# Single Swaps in a Nanobody Against a Bacterial RNA-Binding Protein

The target is a bacterial RNA-binding protein, and the binder is a nanobody; both chains are numbered sequentially.

Target sequence: MRVDLLLKRLCILKSRTLAREACDRGKVFLNDKPARGSATVRSGDTIRLELGPRTLEIKTLMIPQGAVAKKNAPDYYDVIRDEREELD

Starting nanobody: QVQLVESGGGSVQAGGSLRLSCVASGDTLFILVMGWFRQAPGKEREGVAALFTADGETYYADSVKGRFTVSLDNAKNTVYLQMNSLKPEDTALYYCAADLFYFGGNVLSDNFDYWGQGTQVTVSA

The structures and the binding outcomes described here are all computed predictions; none has been measured.

1. Round 1 makes the swap F103A in CDR3 of the binder, with the starting design as the current lead. The variant comes out behind in the prediction, so the starting design stays in place. Phe103 packs against the target's Leu56, Tyr77 and Val79, a largely nonpolar patch. Ala103 keeps only the contact with Leu56. Nearby, the binder's Phe101 gains a backbone hydrogen bond to the target's Arg54, but that does not make up the difference. The likely reason is size: alanine's side chain is too short to cover the patch that phenylalanine covered.

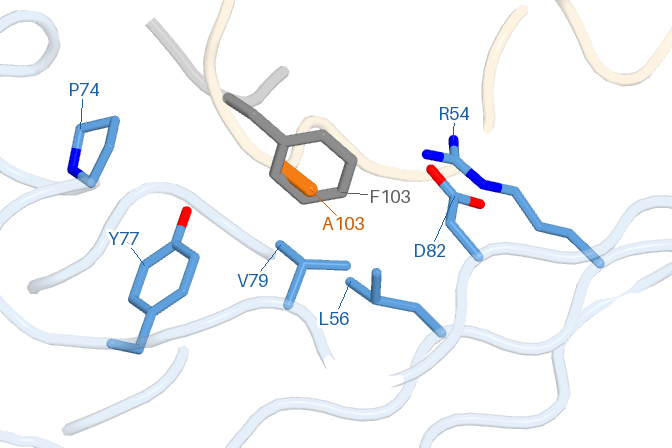
Close-up of F103A, with the old side chain in gray, the new one in orange and target residues including Leu56, Tyr77 and Val79 in blue. Dashes in these pictures mark polar contacts in a single prediction; the discussion ignores those that don't recur across predictions.

2. Round 2 turns to CDR1 with the swap F30D. Predicted affinity falls by a large margin, and the starting design remains the current lead. Phe30 sits against the target's Leu18, Ala22, Arg25 and Leu51, filling a mostly greasy surface. With Asp30 the model does not settle on a trustworthy complex, so there are no new contacts to read. A plausible inference is that a small, negatively charged side chain is poorly suited to the space between Leu18, Ala22 and Leu51, even with Arg25 close by.

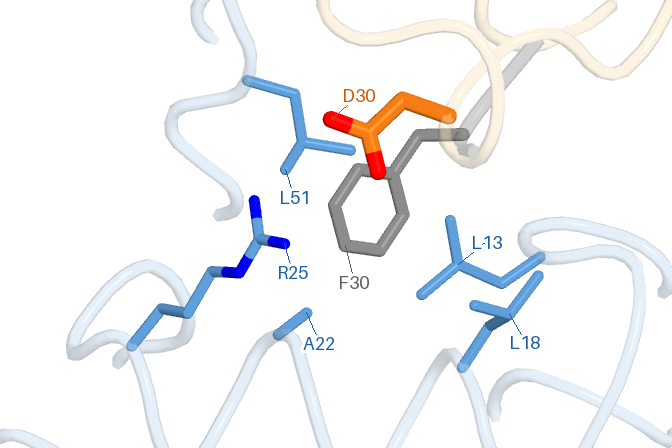
Close-up of F30D, laid onto the earlier design's pose, with the target's Leu18, Ala22, Arg25 and Leu51 among the residues drawn.

3. Round 3 makes the swap F101D in CDR3. It comes out far behind in the prediction, and the current lead is unchanged. Phe101 has the broadest set of packing contacts in the starting interface, touching the target's Ile12, Leu49, Leu51, Arg54 and Leu56. The Asp101 variant yields no complex the model is sure of. Four of those five target residues are nonpolar, so the probable cause is that a charged side chain cannot replace the hydrophobic contact that the phenyl ring provided.

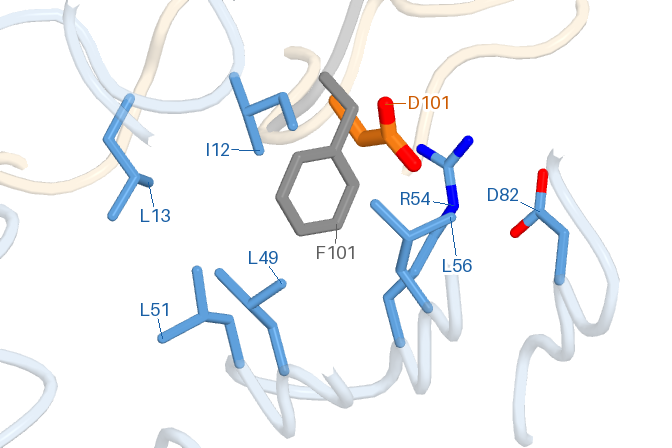
Close-up of F101D, laid onto the earlier design's pose, with the target's Ile12, Leu49, Leu51, Arg54 and Leu56 among the residues drawn.

4. Round 4 makes the swap D110G, also in CDR3. Predicted binding is improved, and the D110G design becomes the current lead. The contacts do not explain why. Asp110 makes no lasting contact with the target, and neither does Gly110. Glycine removes a negative charge and allows the backbone more freedom, so an indirect effect on the loop is possible, but nothing in the modelled interface confirms it.

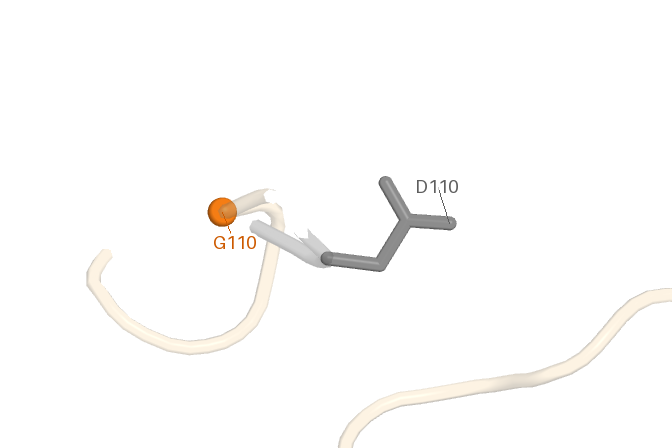
Close-up of D110G, a position with no target residue close enough to be drawn.

5. Round 5 returns to position 101 with the swap F101I, now on the D110G background. The prediction puts it far behind, and the D110G design is retained. Ile101 still packs on the target's Leu51, Arg54 and Leu56, but the contacts Phe101 made with Ile12 and Leu49 are gone. The binder's Phe103 picks up a contact with the target's Asp82, which does not rescue the design. Isoleucine is hydrophobic, so greasiness alone seems not to be enough here; the larger, aromatic phenylalanine probably matters because it covers more of the surface.

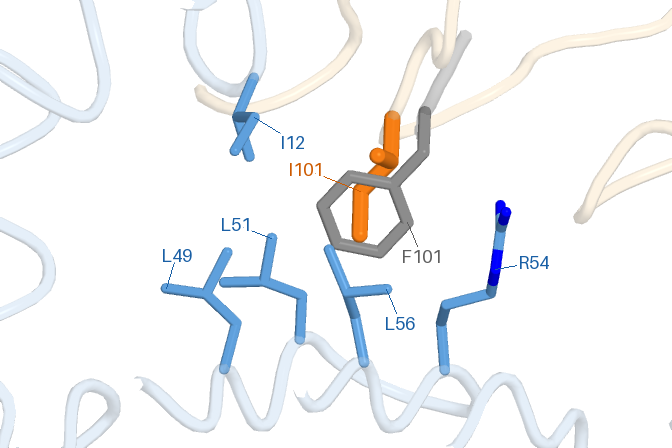
Close-up of F101I, with the target's Ile12, Leu49, Leu51, Arg54 and Leu56.

6. Round 6 makes the swap F30I in CDR1. Predicted affinity falls sharply, leaving the current lead as it was. In that lead, Phe30 packs on the target's Leu18, Ala22, Lys27 and Leu51. For Ile30 the model offers no dependable arrangement of the two proteins. Since isoleucine keeps the hydrophobic character but loses the ring, the inference is that this site needs phenylalanine's size or aromaticity as well as its greasiness.

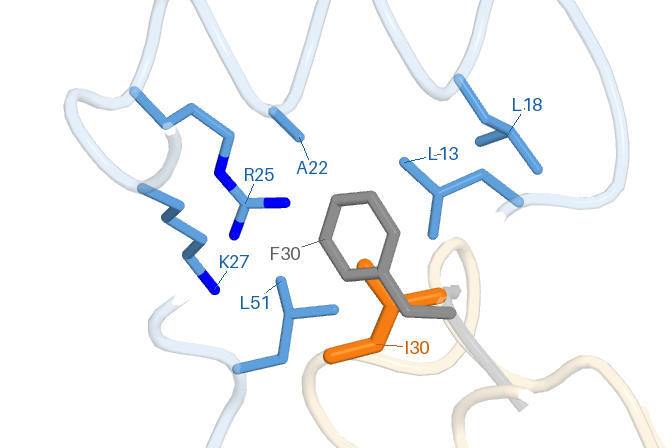
Close-up of F30I, with the target's Leu18, Ala22, Lys27 and Leu51 among the residues drawn.

7. Round 7 makes the swap D113S in CDR3. The variant lands far behind in the prediction, and the D110G design is kept. Asp113 forms salt bridges, pairings of opposite charges, with the target's Arg54 and Arg84. Ser113 only packs on Pro53 and Arg54. Other binder residues are affected too: Asp99 loses its salt bridge with Arg84, and Asn111 loses its backbone hydrogen bond to the same arginine. Small gains in CDR1, including a backbone hydrogen bond from Leu29 to the target's Lys14, do not compensate. Serine is polar but uncharged, so the loss of charge pairing is the likeliest reason.

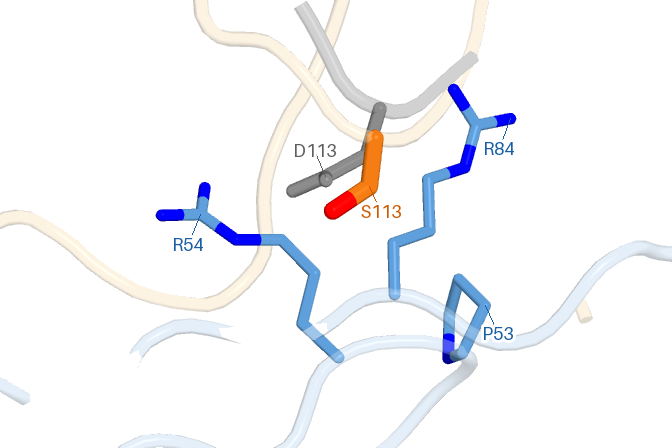
Close-up of D113S, with the target's Pro53, Arg54 and Arg84.

8. Round 8 makes the swap G104R in CDR3. Predicted binding is greatly reduced, and the current lead holds. Gly104 has no more than a slight contact with the target's Pro74, and Arg104 finds no stable partner at all. Meanwhile the binder's Tyr102 loses its packing on the target's Lys70. One reading is that a long, charged side chain is hard to accommodate where there was none before, and that it disturbs its neighbors in the loop.

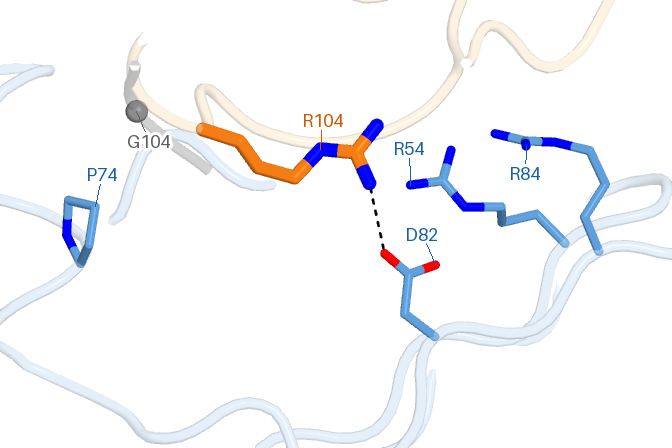
Close-up of G104R, with the target's Arg54, Pro74, Asp82 and Arg84.

9. Round 9 tries position 30 again with the swap F30L. It comes out far behind in the prediction, so the D110G design carries on. The residue being replaced is the same Phe30, resting on the target's Leu18, Ala22, Lys27 and Leu51. Once more the model cannot place the variant with confidence. Leucine is hydrophobic and flexible but has no ring, so this result, like that of F30I, suggests that an aliphatic side chain does not stand in for the phenyl group.

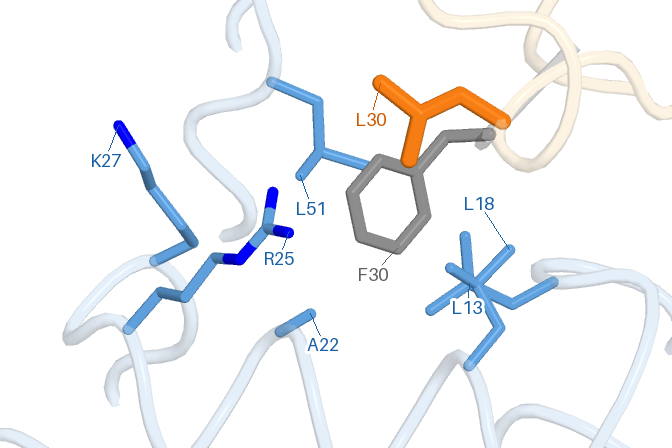
Close-up of F30L, with the target's Leu18, Ala22, Lys27 and Leu51 among the residues drawn.

10. Round 10 makes the swap L32I in CDR1. The variant falls behind in the prediction, though not drastically, and the lead does not change. Leu32 packs on the target's Lys14. Ile32 has only glancing contact with Cys11, Ile12, Leu13 and Lys14. The two side chains are equally greasy and equal in size, differing in where they branch, so shape is the probable issue: isoleucine appears to fit less snugly against this loop.

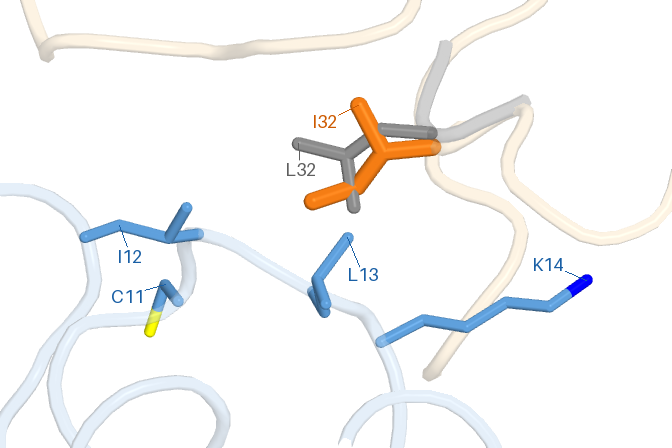
Close-up of L32I on the D110G background, with the target's Cys11, Ile12, Leu13 and Lys14.

11. Round 11 makes the swap E57Y in CDR2. Predicted affinity drops a long way, and the D110G design stays the current lead. Glu57 forms a salt bridge with the target's Lys70. The Tyr57 variant gives no reliable modelled complex, so its own contacts cannot be judged. Tyrosine is neutral and cannot pair with lysine's positive charge as glutamate does, which is the simplest explanation for the loss.

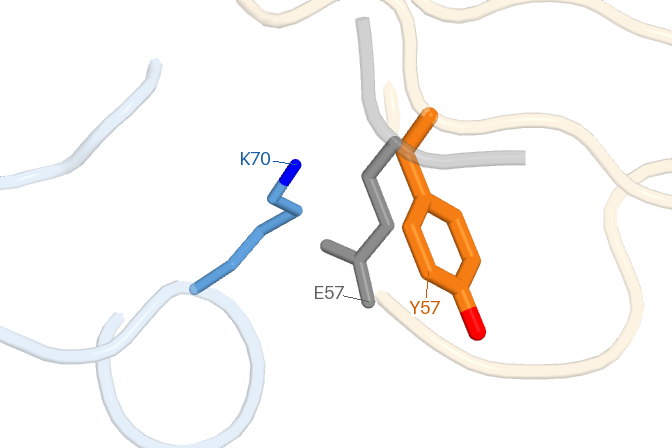
Close-up of E57Y, with the target's Lys70.

12. Round 12 makes the swap Y102N in CDR3. The prediction places it far behind, and nothing is carried forward. Tyr102 packs on the target's Lys70, the same lysine that Glu57 pairs with. With Asn102, the model again fails to commit to a binding arrangement. Asparagine is smaller and has no aromatic ring, so it probably cannot offer the broad surface that tyrosine lays against the lysine.

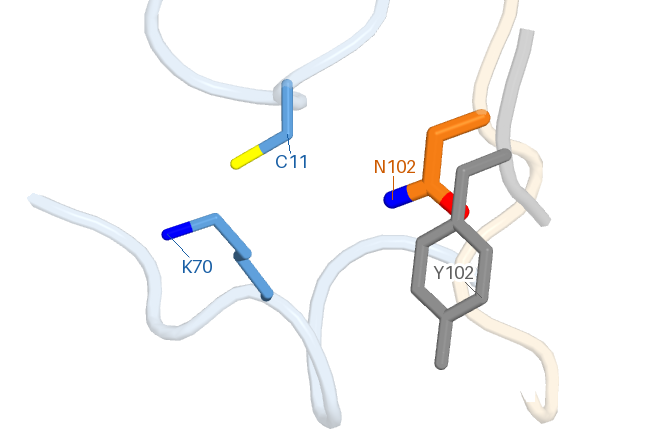
Close-up of Y102N, with the target's Cys11 and Lys70.

13. Round 13 makes the swap L29F in CDR1. It comes out behind in the prediction, and the current lead is retained. Leu29 packs on the target's Leu18. Phe29 keeps that contact and adds one with Glu21, so the contact list alone would not foretell a loss. The added bulk may fit poorly, but the modelled contacts do not show this, and the cause remains open.

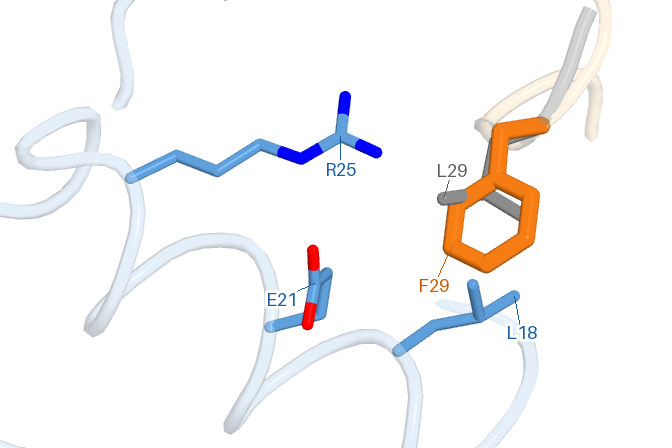
Close-up of L29F, with the target's Leu18, Glu21 and Arg25.

14. Round 14 revisits position 103 with the swap F103T. Predicted binding is improved, and the design carrying both D110G and F103T becomes the current lead. Thr103 still packs on the target's Leu56, Tyr77 and Val79, all three of the residues that Phe103 touched. The binder's Phe30 also gains contacts with Glu21 and Arg25. In round 1, alanine at this position lost two of the three contacts. Threonine is larger than alanine, and that extra size may be what lets it hold the patch; why it should surpass phenylalanine is less clear from the contacts.

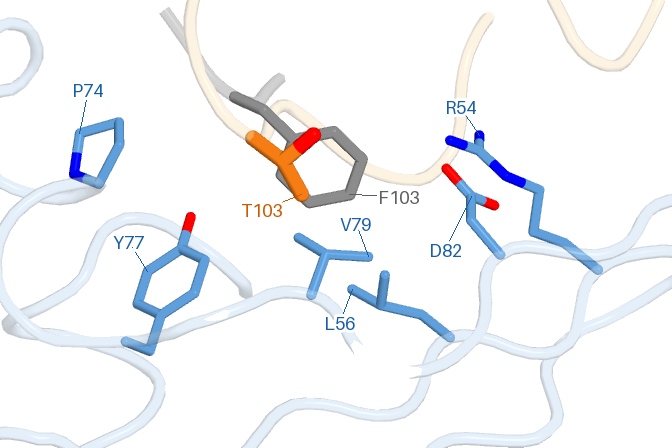
Close-up of F103T, with the target's Leu56, Tyr77 and Val79 among the residues drawn.

15. Round 15 repeats the swap L32I, this time on the new background. The variant again comes out behind in the prediction, and the lead stands. Leu32 packs on the target's Lys14, whereas Ile32 shifts to Leu13. The binder's Leu29 also loses its packing on Leu18. The outcome matches round 10, which strengthens the inference that leucine's shape suits this spot better than isoleucine's.

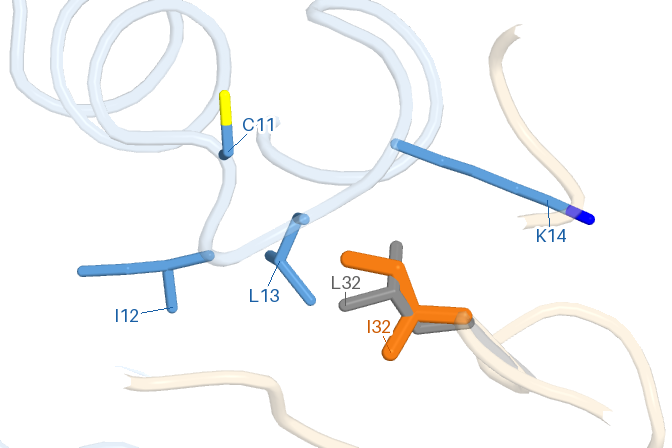
Close-up of L32I on the D110G/F103T background, with the target's Cys11, Ile12, Leu13 and Lys14.

16. Round 16 makes the swap D99Y in CDR3. Predicted affinity falls heavily, and the current lead is left unaltered. Asp99 forms salt bridges with the target's Arg54 and Arg84. Tyr99 has just a faint contact with Arg54, and the binder's Tyr102 loses its packing on Lys70. Tyrosine brings size but no negative charge, so losing the pairing with two arginines is the likely cause.

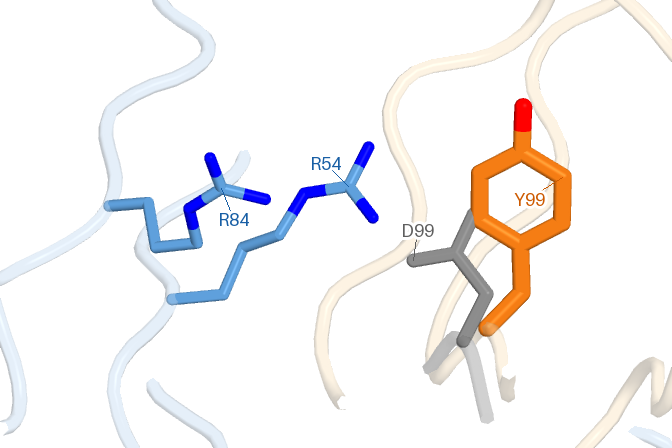
Close-up of D99Y, with the target's Arg54 and Arg84.

The best design overall is the one reached in round 14, which carries D110G/F103T. Its predicted binding is far better than that of the starting nanobody, and its modelled interface is confident.

Final nanobody: QVQLVESGGGSVQAGGSLRLSCVASGDTLFILVMGWFRQAPGKEREGVAALFTADGETYYADSVKGRFTVSLDNAKNTVYLQMNSLKPEDTALYYCAADLFYTGGNVLSGNFDYWGQGTQVTVSA

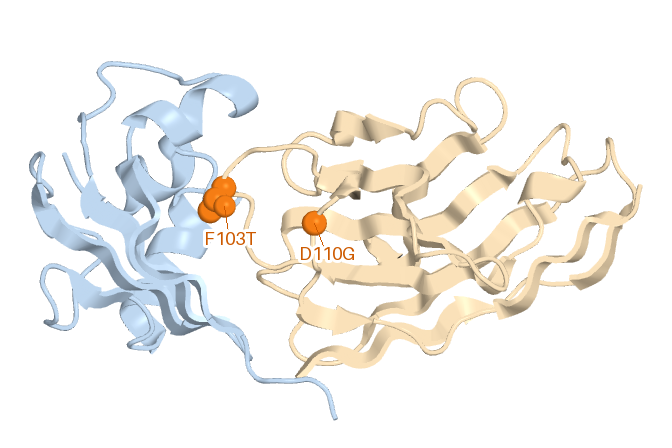
The whole final complex, with the target in pale blue, the binder in pale orange and the side chains that differ from the start shown as orange spheres.

What does this target want from a binder? The predictions favor large aromatic side chains at two places: Phe30, against Leu18, Ala22 and Leu51 of the target, and Phe101, against Ile12, Leu49, Leu51, Arg54 and Leu56. Aspartate failed at both, and so did the aliphatic replacements tried. Tyr102 also appears to need its ring to pack on Lys70, though asparagine was the only alternative tested.

The target's basic residues call for acidic partners. Asp99 and Asp113 pair with Arg54 and Arg84, and Glu57 pairs with Lys70; each neutral replacement tried was predicted to be much weaker. Asp27 and Asp55 make similar pairings with Arg25 and Lys70, but they were never varied, so their importance is only presumed.

Elsewhere the preferences are finer. Leucine is favored over isoleucine at position 32 and over phenylalanine at position 29. Position 103 favors threonine, which keeps contact with Leu56, Tyr77 and Val79, while alanine gives up too much of that patch. Glycine is favored at position 110 for reasons the contacts do not reveal, and replacing Gly104 with a bulky, charged arginine is best avoided. Whether any of these designs truly binds remains a question for experiment.